# Mutating an antibody Fv against an HSP20 family protein

The target is an HSP20 family protein from Bacillaceae: MYYDSDHQFGSQRTSTVKHRNHQQKAVRTPRIDFVETENQYYIRLSIPGVKKENLEININQEGNLEIKGKVITILPENTKNIIFQEIYQGPFHRLIKIPNSIDKQSVQFSYNSGILEVSINKG

We start from this Fv, numbered sequentially along each chain: VH: QVQLVQSGAEVKKPGASVKVSCKGSGYTFTYYYMHWVRQAPGQRLEWIGEIRPADGETKYNQKFKGRVTLTVDISASTAYMELSSLRSEDTAVYYCARAIEDATGGLTPDIWGQGTLVTVSS VL: DVVMTQSPLSLPVTPGEPASISCRSSQSLVTKNGNNLLNWYLQKPGQSPQLLIYGASNRDSGVPDRFSGSGSGTDFTLKISRVEAEDVGVYYCMQLFQTPPTFGQGTKVEIK

Modelled complex:
């Protein structure tokens, strides 16, 4: 049993987080580590099961870091019944406002073991 | 292009309720938070609460003691603020403001609606 | 609640000259990671508030670099290096460190 909570500036939230509204096609907001070094911003996201072709990483036209995509599960061709399907599949999106002084041409990423890593040079 | 358009001015009597709408356009509604802030004449801006449209999670300023309800209609890209048991001191301009998580850890209002004047008078 | 105090409350300026607005909080706005959760907004006459600075010192996209924010802890400053006619309006600081977020009284900047 998991809580899937996104952090705000430390405030209490309505405590019914455990049961998602099944009627919504919820877009997952991946958990993030955001780190600043002397020369870079370094970002880690937990998105197990994504393939690179289903992953988009952009600095959007508002200057925000946008990471989006889709986890697609391919089941065996002869699947008769799905008895459990608890591993997330479907769209995900994370949006973070970042300082203007970044080098947009320096965005690099790698994906390994379910973790997306993104680096961006400071200008 | 990114716009928040609010419903028109309202005149209410004490004890009534008001529901202000805020329609977002030019962006993906469920990717951002929505804040509500008011300003009474001659007073400071005052935060009322926030809602996350993606899942309906809310947080309220306790000053309003359960008189405020924030909701969204995702299909209409519209947020609503309902304030009940109105008093004369609730006379104010009410703003919606889109908010984004930023790299410093704040939840920053970045685009504001035009404001809705609510007048409470007997 | 965190009380935010701005000074001055009224600031008449001559175009081309610098302006400085102070914002003081009743408690520190510094996170454990060293970030100051303090934003600055401008409300031009007849308009909605617009974001200028977030996190004490980060200019929002499209904000001219004559605007700068500085400060830490409880004392924050917004500076305009050369005031232009389009800079008139009411400036607000906002703390985002503690719920509820709170605002300063506003500083009205006008051309004299």
């Amino acid at each position: 049993m998991y809580y899937d909570s996104d952090h705000q500036f430390g405030s209490q939230r309505t405590s019914t987080v455990k049961h998602r509204n099944h009627q919504q096609k919820a877009v997952r907001t991946p958990r993030i580590d955001f780190v600043e070094t002397e020369n870079q911003y370094y970002i880690r996201l937990s998105i197990p099961g994504v393939k690179k072709e289903n992953l988009e990483i952009n600095i959007n036209q508002e200057g925000n870091l946008e990471i989006k995509g889709k986890v697609i599960t391919i089941l065996p061709e002869n699947t008769k019944n799905i008895i459990f399907q608890e591993i997330y599949q479907g769209p995900f999106h994370r949006l973070i406002k970042i300082p203007n002084s970044i080098d947009k041409q320096s965005v690099q990423f790698s994906y390994n073991s379910g973790i997306l890593e993104v680096s961006i040079n400071k200008g | 292009q990114v716009q928040l358009v609010q419903s028109g001015a309202e005149v209410k009597k004490p004890g009534a309720s008001v529901k202000v709408s805020c329609k977002g356009s030019g962006y993906t509604f469920t990717y951002y938070y929505m804040h509500w802030v008011r300003q009474a004449p001659g007073q400071r801006l005052e935060w009322i609460g926030e809602i996350r449209p993606a899942d309906g999670e809310t947080k309220y300023n306790q000053k309003f003691k359960g008189r405020v309800t924030l909701t969204v209609d995702i299909s209409a890209s519209t947020a609503y603020m309902e304030l009940s048991s109105l008093r004369s001191e609730d006379t104010a301009v009410y703003y919606c403001a889109r908010a984004i998580e930023d790299a410093t850890g704040g939840l920053t209002p970045d685009i504001w609606g035009q404001g809705t004047l609510v007048t409470v008078s007997s | 609640d965190v009380v935010m105090t701005q000074s001055p409350l009224s600031l008449p300026v001559t175009p081309g000259e610098p302006a400085s607005i102070s914002c003081r909080s009743s408690q520190s706005l510094v996170t454990k990671n060293g970030n100051n959760l303090l934003n600055w907004y401008l409300q031009k006459p007849g308009q909605s508030p617009q974001l200028l600075i977030y996190g004490a010192s980060n200019r929002d996209s499209g904000v001219p670099d004559r605007f700068s924010g500085s400060g830490s802890g409880t004392d924050f400053t917004l500076k305009i290096s050369r005031v232009e006619a389009e800079d008139v309006g009411v400036y607000y600081c906002m703390q985002l460190f503690q719920t509820p977020p709170t605002f300063g009284q506003g500083t009205k900047v006008e051309i004299k």

Every structure and binding outcome here is a computed prediction, untested by experiment.

## Round 1: heavy Glu101Trp and Leu107Tyr

Applied to the parent sequence, heavy Glu101Trp and Leu107Tyr are predicted to disfavor binding. Glu101 has a salt bridge to target Arg94 and a backbone hydrogen bond to target Lys97, while Leu107 has no steady partner. The variant cannot be placed reliably, perhaps because tryptophan forfeits the bridge. We keep the parent.

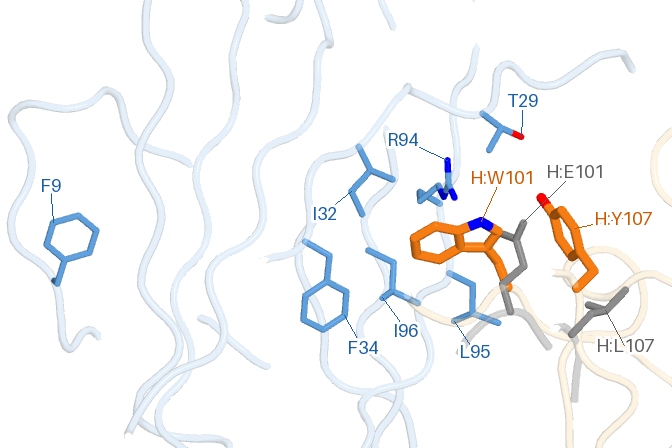
Heavy Glu101Trp and Leu107Tyr near target Phe34 and Arg94, with old side chains gray, new ones orange and target residues blue. Here and below, any dashes link polar atoms that lie close in one sampled model; the text goes by what most predictions agree on, which may be fewer bonds.

## Round 2: heavy Ala54His and Lys59Thr

Within the heavy chain, Ala54His and Lys59Thr leave predicted affinity about the same. The histidine grazes target Ala26, Val27 and Thr29, where alanine has no lasting contact. Threonine removes both packing and a like-charge encounter with target Arg13, effects that may cancel. The parent stays.

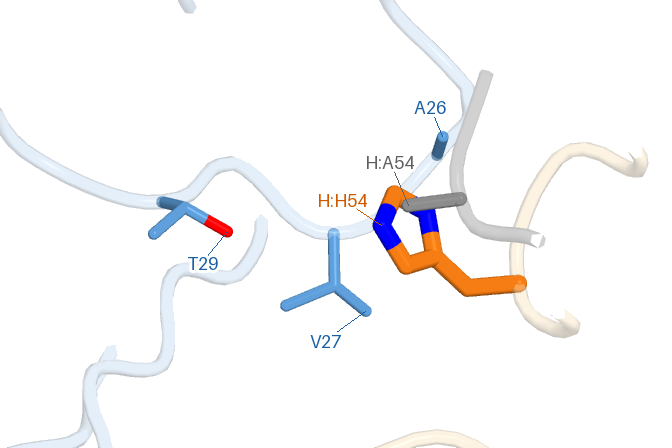
Heavy Ala54His beside target Ala26, Val27 and Thr29.

## Round 3: heavy Arg52Tyr and Lys59Ser

The heavy Arg52Tyr and Lys59Ser mutations are expected to spare affinity. Position 52, previously unengaged, gains a hydrogen bond to target Thr29, while position 59 again lets go of target Arg13. Neither mutation is kept.

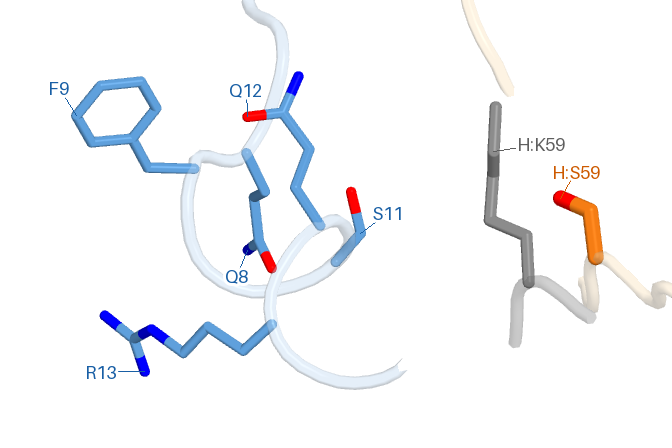
Heavy Lys59Ser near target Gln12 and Arg13.

## Round 4: heavy Thr58Trp and light Asp60Thr

The variant with heavy Thr58Trp and light Asp60Thr shows reduced predicted binding. In the parent, Thr58 only brushes target residues 12 to 14, but Asp60 forms a salt bridge with target Lys97. No dependable pose emerges, so either added bulk or lost charge could be responsible. We discard both.

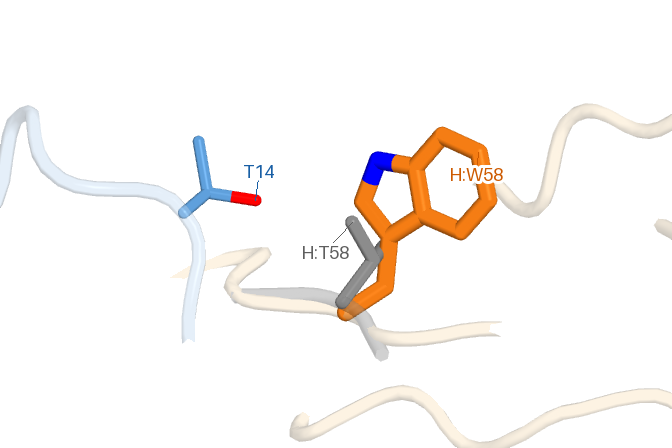
Heavy Thr58Trp, laid onto the parent's pose, near target Thr14.

## Round 5: heavy Tyr32Lys and Asp102Glu

With heavy Tyr32Lys and Asp102Glu, the modelled complex seems more loosely bound. Tyr32 hydrogen-bonds to target Glu62 and rests against target Leu95, and Asp102 lies against target Lys97. The variant's placement is too uncertain to say which contacts suffer, and the parent stands.

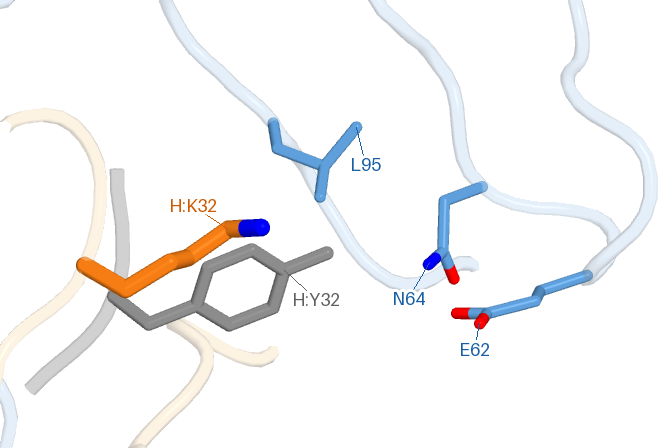
Heavy Tyr32Lys with target Glu62, Asn64 and Leu95.

## Round 6: heavy Tyr32Val and Glu57Asp

Applied to the parent sequence, heavy Tyr32Val and Glu57Asp are computed to be roughly binding-neutral. Valine loses the bond to target Glu62 and scarcely reaches Leu95, and the shorter Asp57 drops a salt bridge to target Arg13. As the pose shifts, though, heavy Val2 meets target Glu62 and heavy Asp110 bridges to target Lys97, possibly compensating. We stay with the parent.

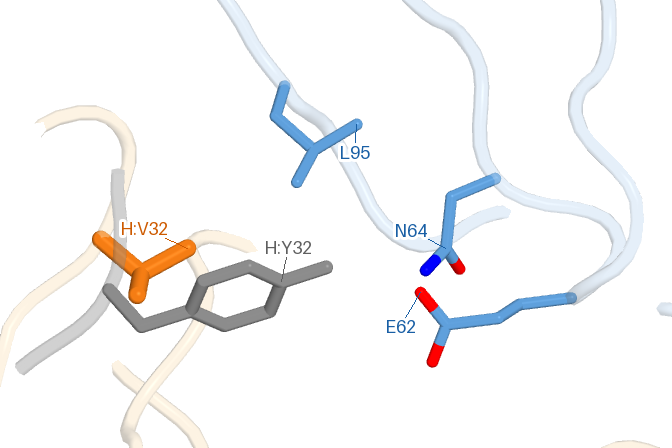
Heavy Tyr32Val with target Glu62, Asn64 and Leu95.

## Round 7: heavy Thr58Pro and light Asp60Ala

Within the binder, heavy Thr58Pro and light Asp60Ala decrease predicted affinity, and we drop them. The pose is unresolved, but alanine cannot pair with target Lys97. That suggests the acid matters, although both of its replacements come with a heavy Thr58 mutation.

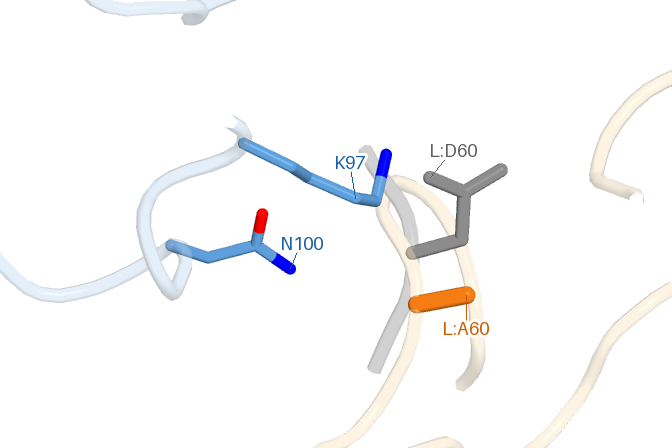
Light Asp60Ala beside target Lys97 and Asn100.

## Round 8: heavy Tyr33Thr and light Tyr54Glu

The heavy Tyr33Thr and light Tyr54Glu mutations compromise predicted affinity. Tyr33 has no stable contact, whereas the framework residue Tyr54 lies against target Lys97 and hydrogen-bonds to the backbone of target Ile98. Losing that ring is the likelier cause, though we have no trustworthy pose to check. The parent remains.

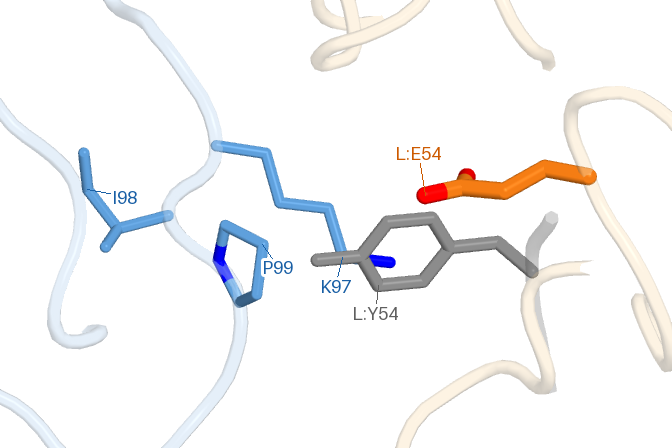
Light Tyr54Glu with target Lys97, Ile98 and Pro99.

## Round 9: heavy Asp110Glu and light Asn58Tyr

The variant with heavy Asp110Glu and light Asn58Tyr shows improved predicted binding. Glutamate, one carbon longer, gains a salt bridge to target Lys97, though it remains near the like-charged target Glu62. Tyrosine settles against target Pro99, which asparagine only skims. Either could help, and this becomes the parent sequence.

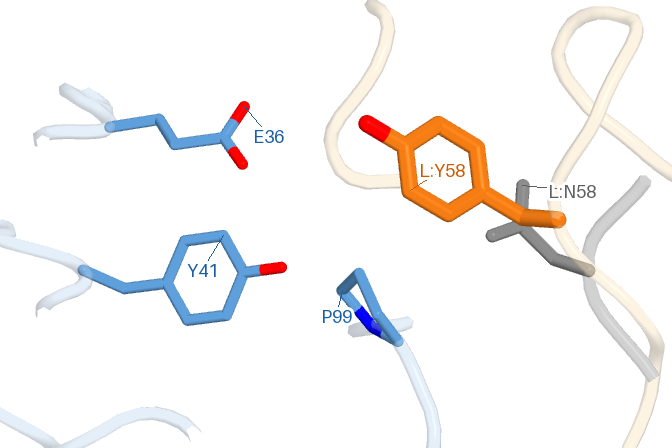
Light Asn58Tyr near target Glu36, Tyr41 and Pro99.

## Round 10: heavy Glu57Lys and light Thr99Ser

With heavy Glu57Lys and light Thr99Ser, the modelled complex seems about as tightly bound. The charge reversal removes the salt bridge to target Arg13, which again looks dispensable. Light position 99 has no steady contact before or after. Neither mutation goes forward.

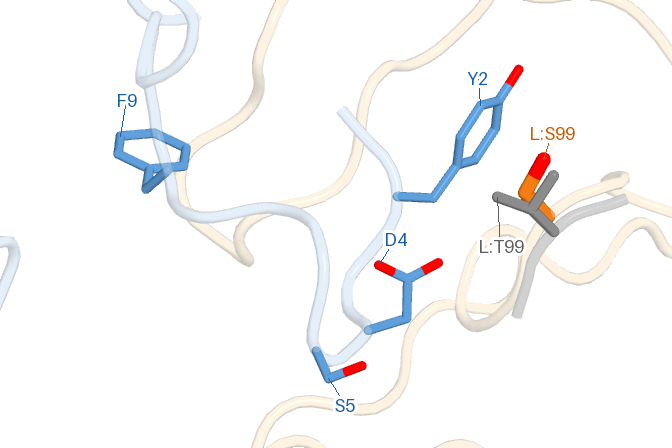
Light Thr99Ser with target Tyr2, Asp4 and Phe9.

## Round 11: heavy Glu101Val and Gly105Met

Applied to the parent sequence, heavy Glu101Val and Gly105Met are predicted to disfavor binding strongly. Valine cannot keep the salt bridge to target Arg94, and methionine adds bulk where glycine just grazes target Tyr3. Without a credible pose, both remain suspects. We keep the parent.

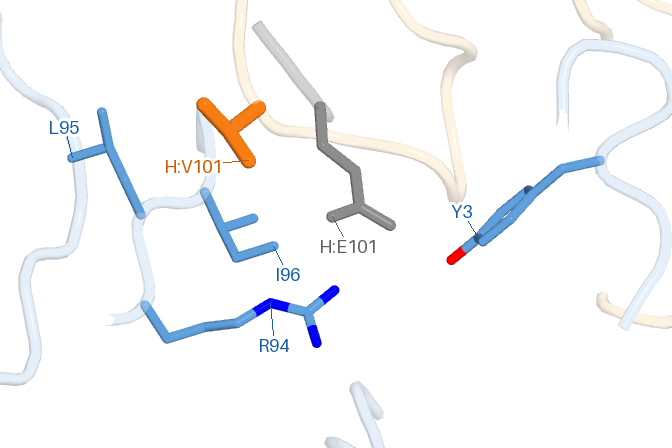
Heavy Glu101Val, laid onto the parent's pose, near target Tyr3, Arg94 and Ile96.

## Round 12: heavy Ala103Phe and light Arg59Leu

Within the binder, heavy Ala103Phe and light Arg59Leu greatly increase predicted affinity. Alanine touches target Phe34; phenylalanine extends to target Ile98 and Pro99 too, keeping the backbone bond to Lys97. Leu59 retains arginine's backbone bond to target Asn100, while light Tyr58 slips off target Pro99. Fuller cover of this hydrophobic patch plausibly explains the gain, though neither mutation is tested alone. Both join the parent sequence.

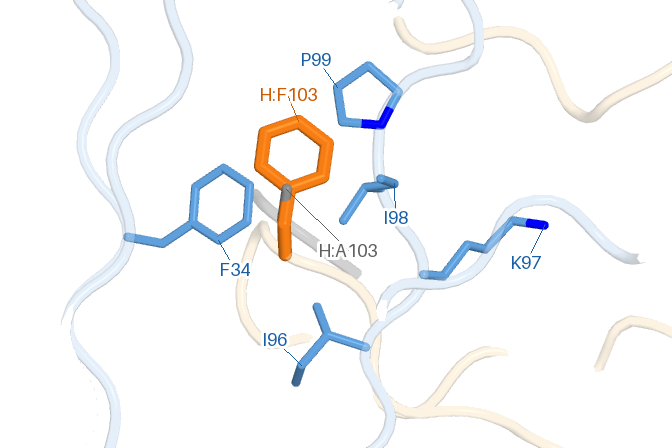
Heavy Ala103Phe with target Phe34, Ile98 and Pro99.

## Round 13: heavy Ile100Leu and Phe103Leu

The heavy Ile100Leu and Phe103Leu mutations severely compromise predicted affinity. Position 100 still contacts target Asn64, Leu95 and Lys97, but Leu103 misses target Ile98, perhaps underfilling the patch. Light Leu59 also loses its bond to target Asn100, and light Tyr58's gains at target Glu36 and Pro99 apparently cannot compensate. We drop both mutations.

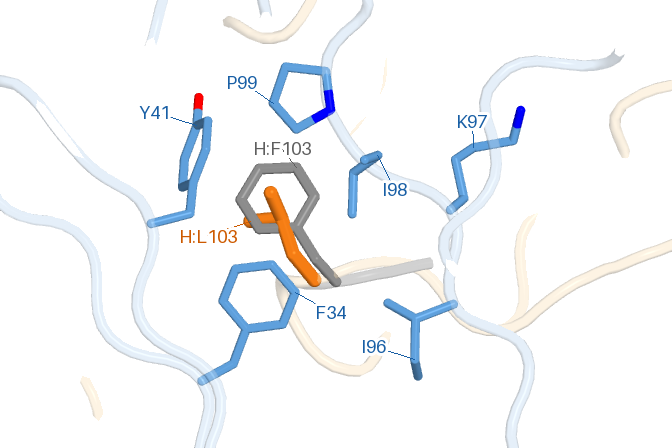
Heavy Phe103Leu with target Phe34, Ile98 and Pro99.

## Round 14: heavy Tyr32His and Gly106Leu

The heavy Tyr32His and Gly106Leu variant shows sharply reduced predicted binding and is set aside. Histidine keeps target Leu95 but loses the bond to Glu62, and light Tyr54 loses its bond to target Ile98. Round 6 tolerates losing the Glu62 bond, so that alone seems insufficient. Position 106 has no steady contact either way, but the loop may need glycine's flexibility.

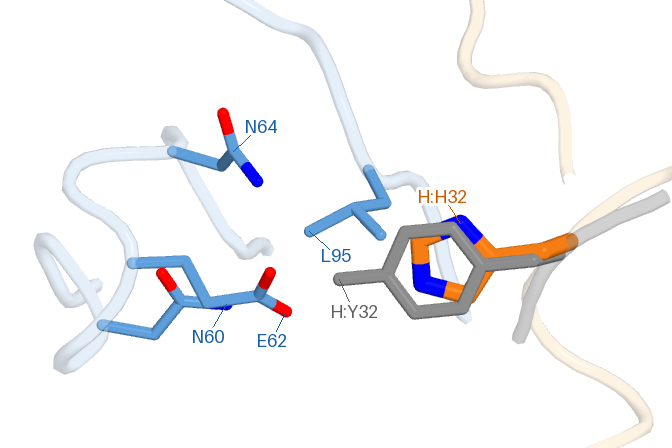
Heavy Tyr32His near target Glu62 and Leu95.

## What the predictions favor

The best design comes from round 12, with far better predicted binding than the start. It carries heavy Ala103Phe and Asp110Glu with light Asn58Tyr and Arg59Leu.

Its sequence is: VH: QVQLVQSGAEVKKPGASVKVSCKGSGYTFTYYYMHWVRQAPGQRLEWIGEIRPADGETKYNQKFKGRVTLTVDISASTAYMELSSLRSEDTAVYYCARAIEDFTGGLTPEIWGQGTLVTVSS VL: DVVMTQSPLSLPVTPGEPASISCRSSQSLVTKNGNNLLNWYLQKPGQSPQLLIYGASYLDSGVPDRFSGSGSGTDFTLKISRVEAEDVGVYYCMQLFQTPPTFGQGTKVEIK

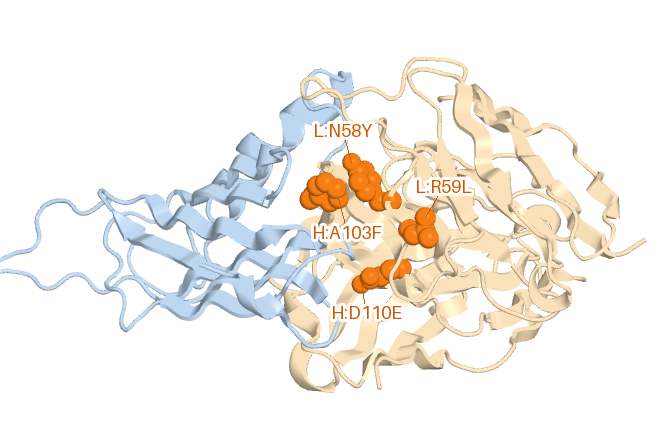
The whole final complex, target pale blue and binder pale orange, with side chains that differ from the start as orange spheres.

The predictions favor a grip on target Arg94 through Asn100, led by CDR-H3. Heavy positions 101 and 103 pair with the backbone of target Lys97. The preferred side chains appear to be an acid at 101, facing target Arg94, and an aromatic ring at 103, covering target Phe34, Ile98 and Pro99.

They also favor surrounding target Lys97, with acids at heavy 110 and light 60 for its charge, and heavy Ile100, heavy Asp102 and light Tyr54 packed alongside. Heavy Tyr32 and Arg98 hold target Glu62, whereas contacts with target Arg13 seem optional.

Because the mutations come in pairs, the cautions are inferences: avoid removing the acids at heavy 101 and light 60, replacing the rings at heavy 103 and light 54, or putting bulky side chains in place of the CDR-H3 glycines.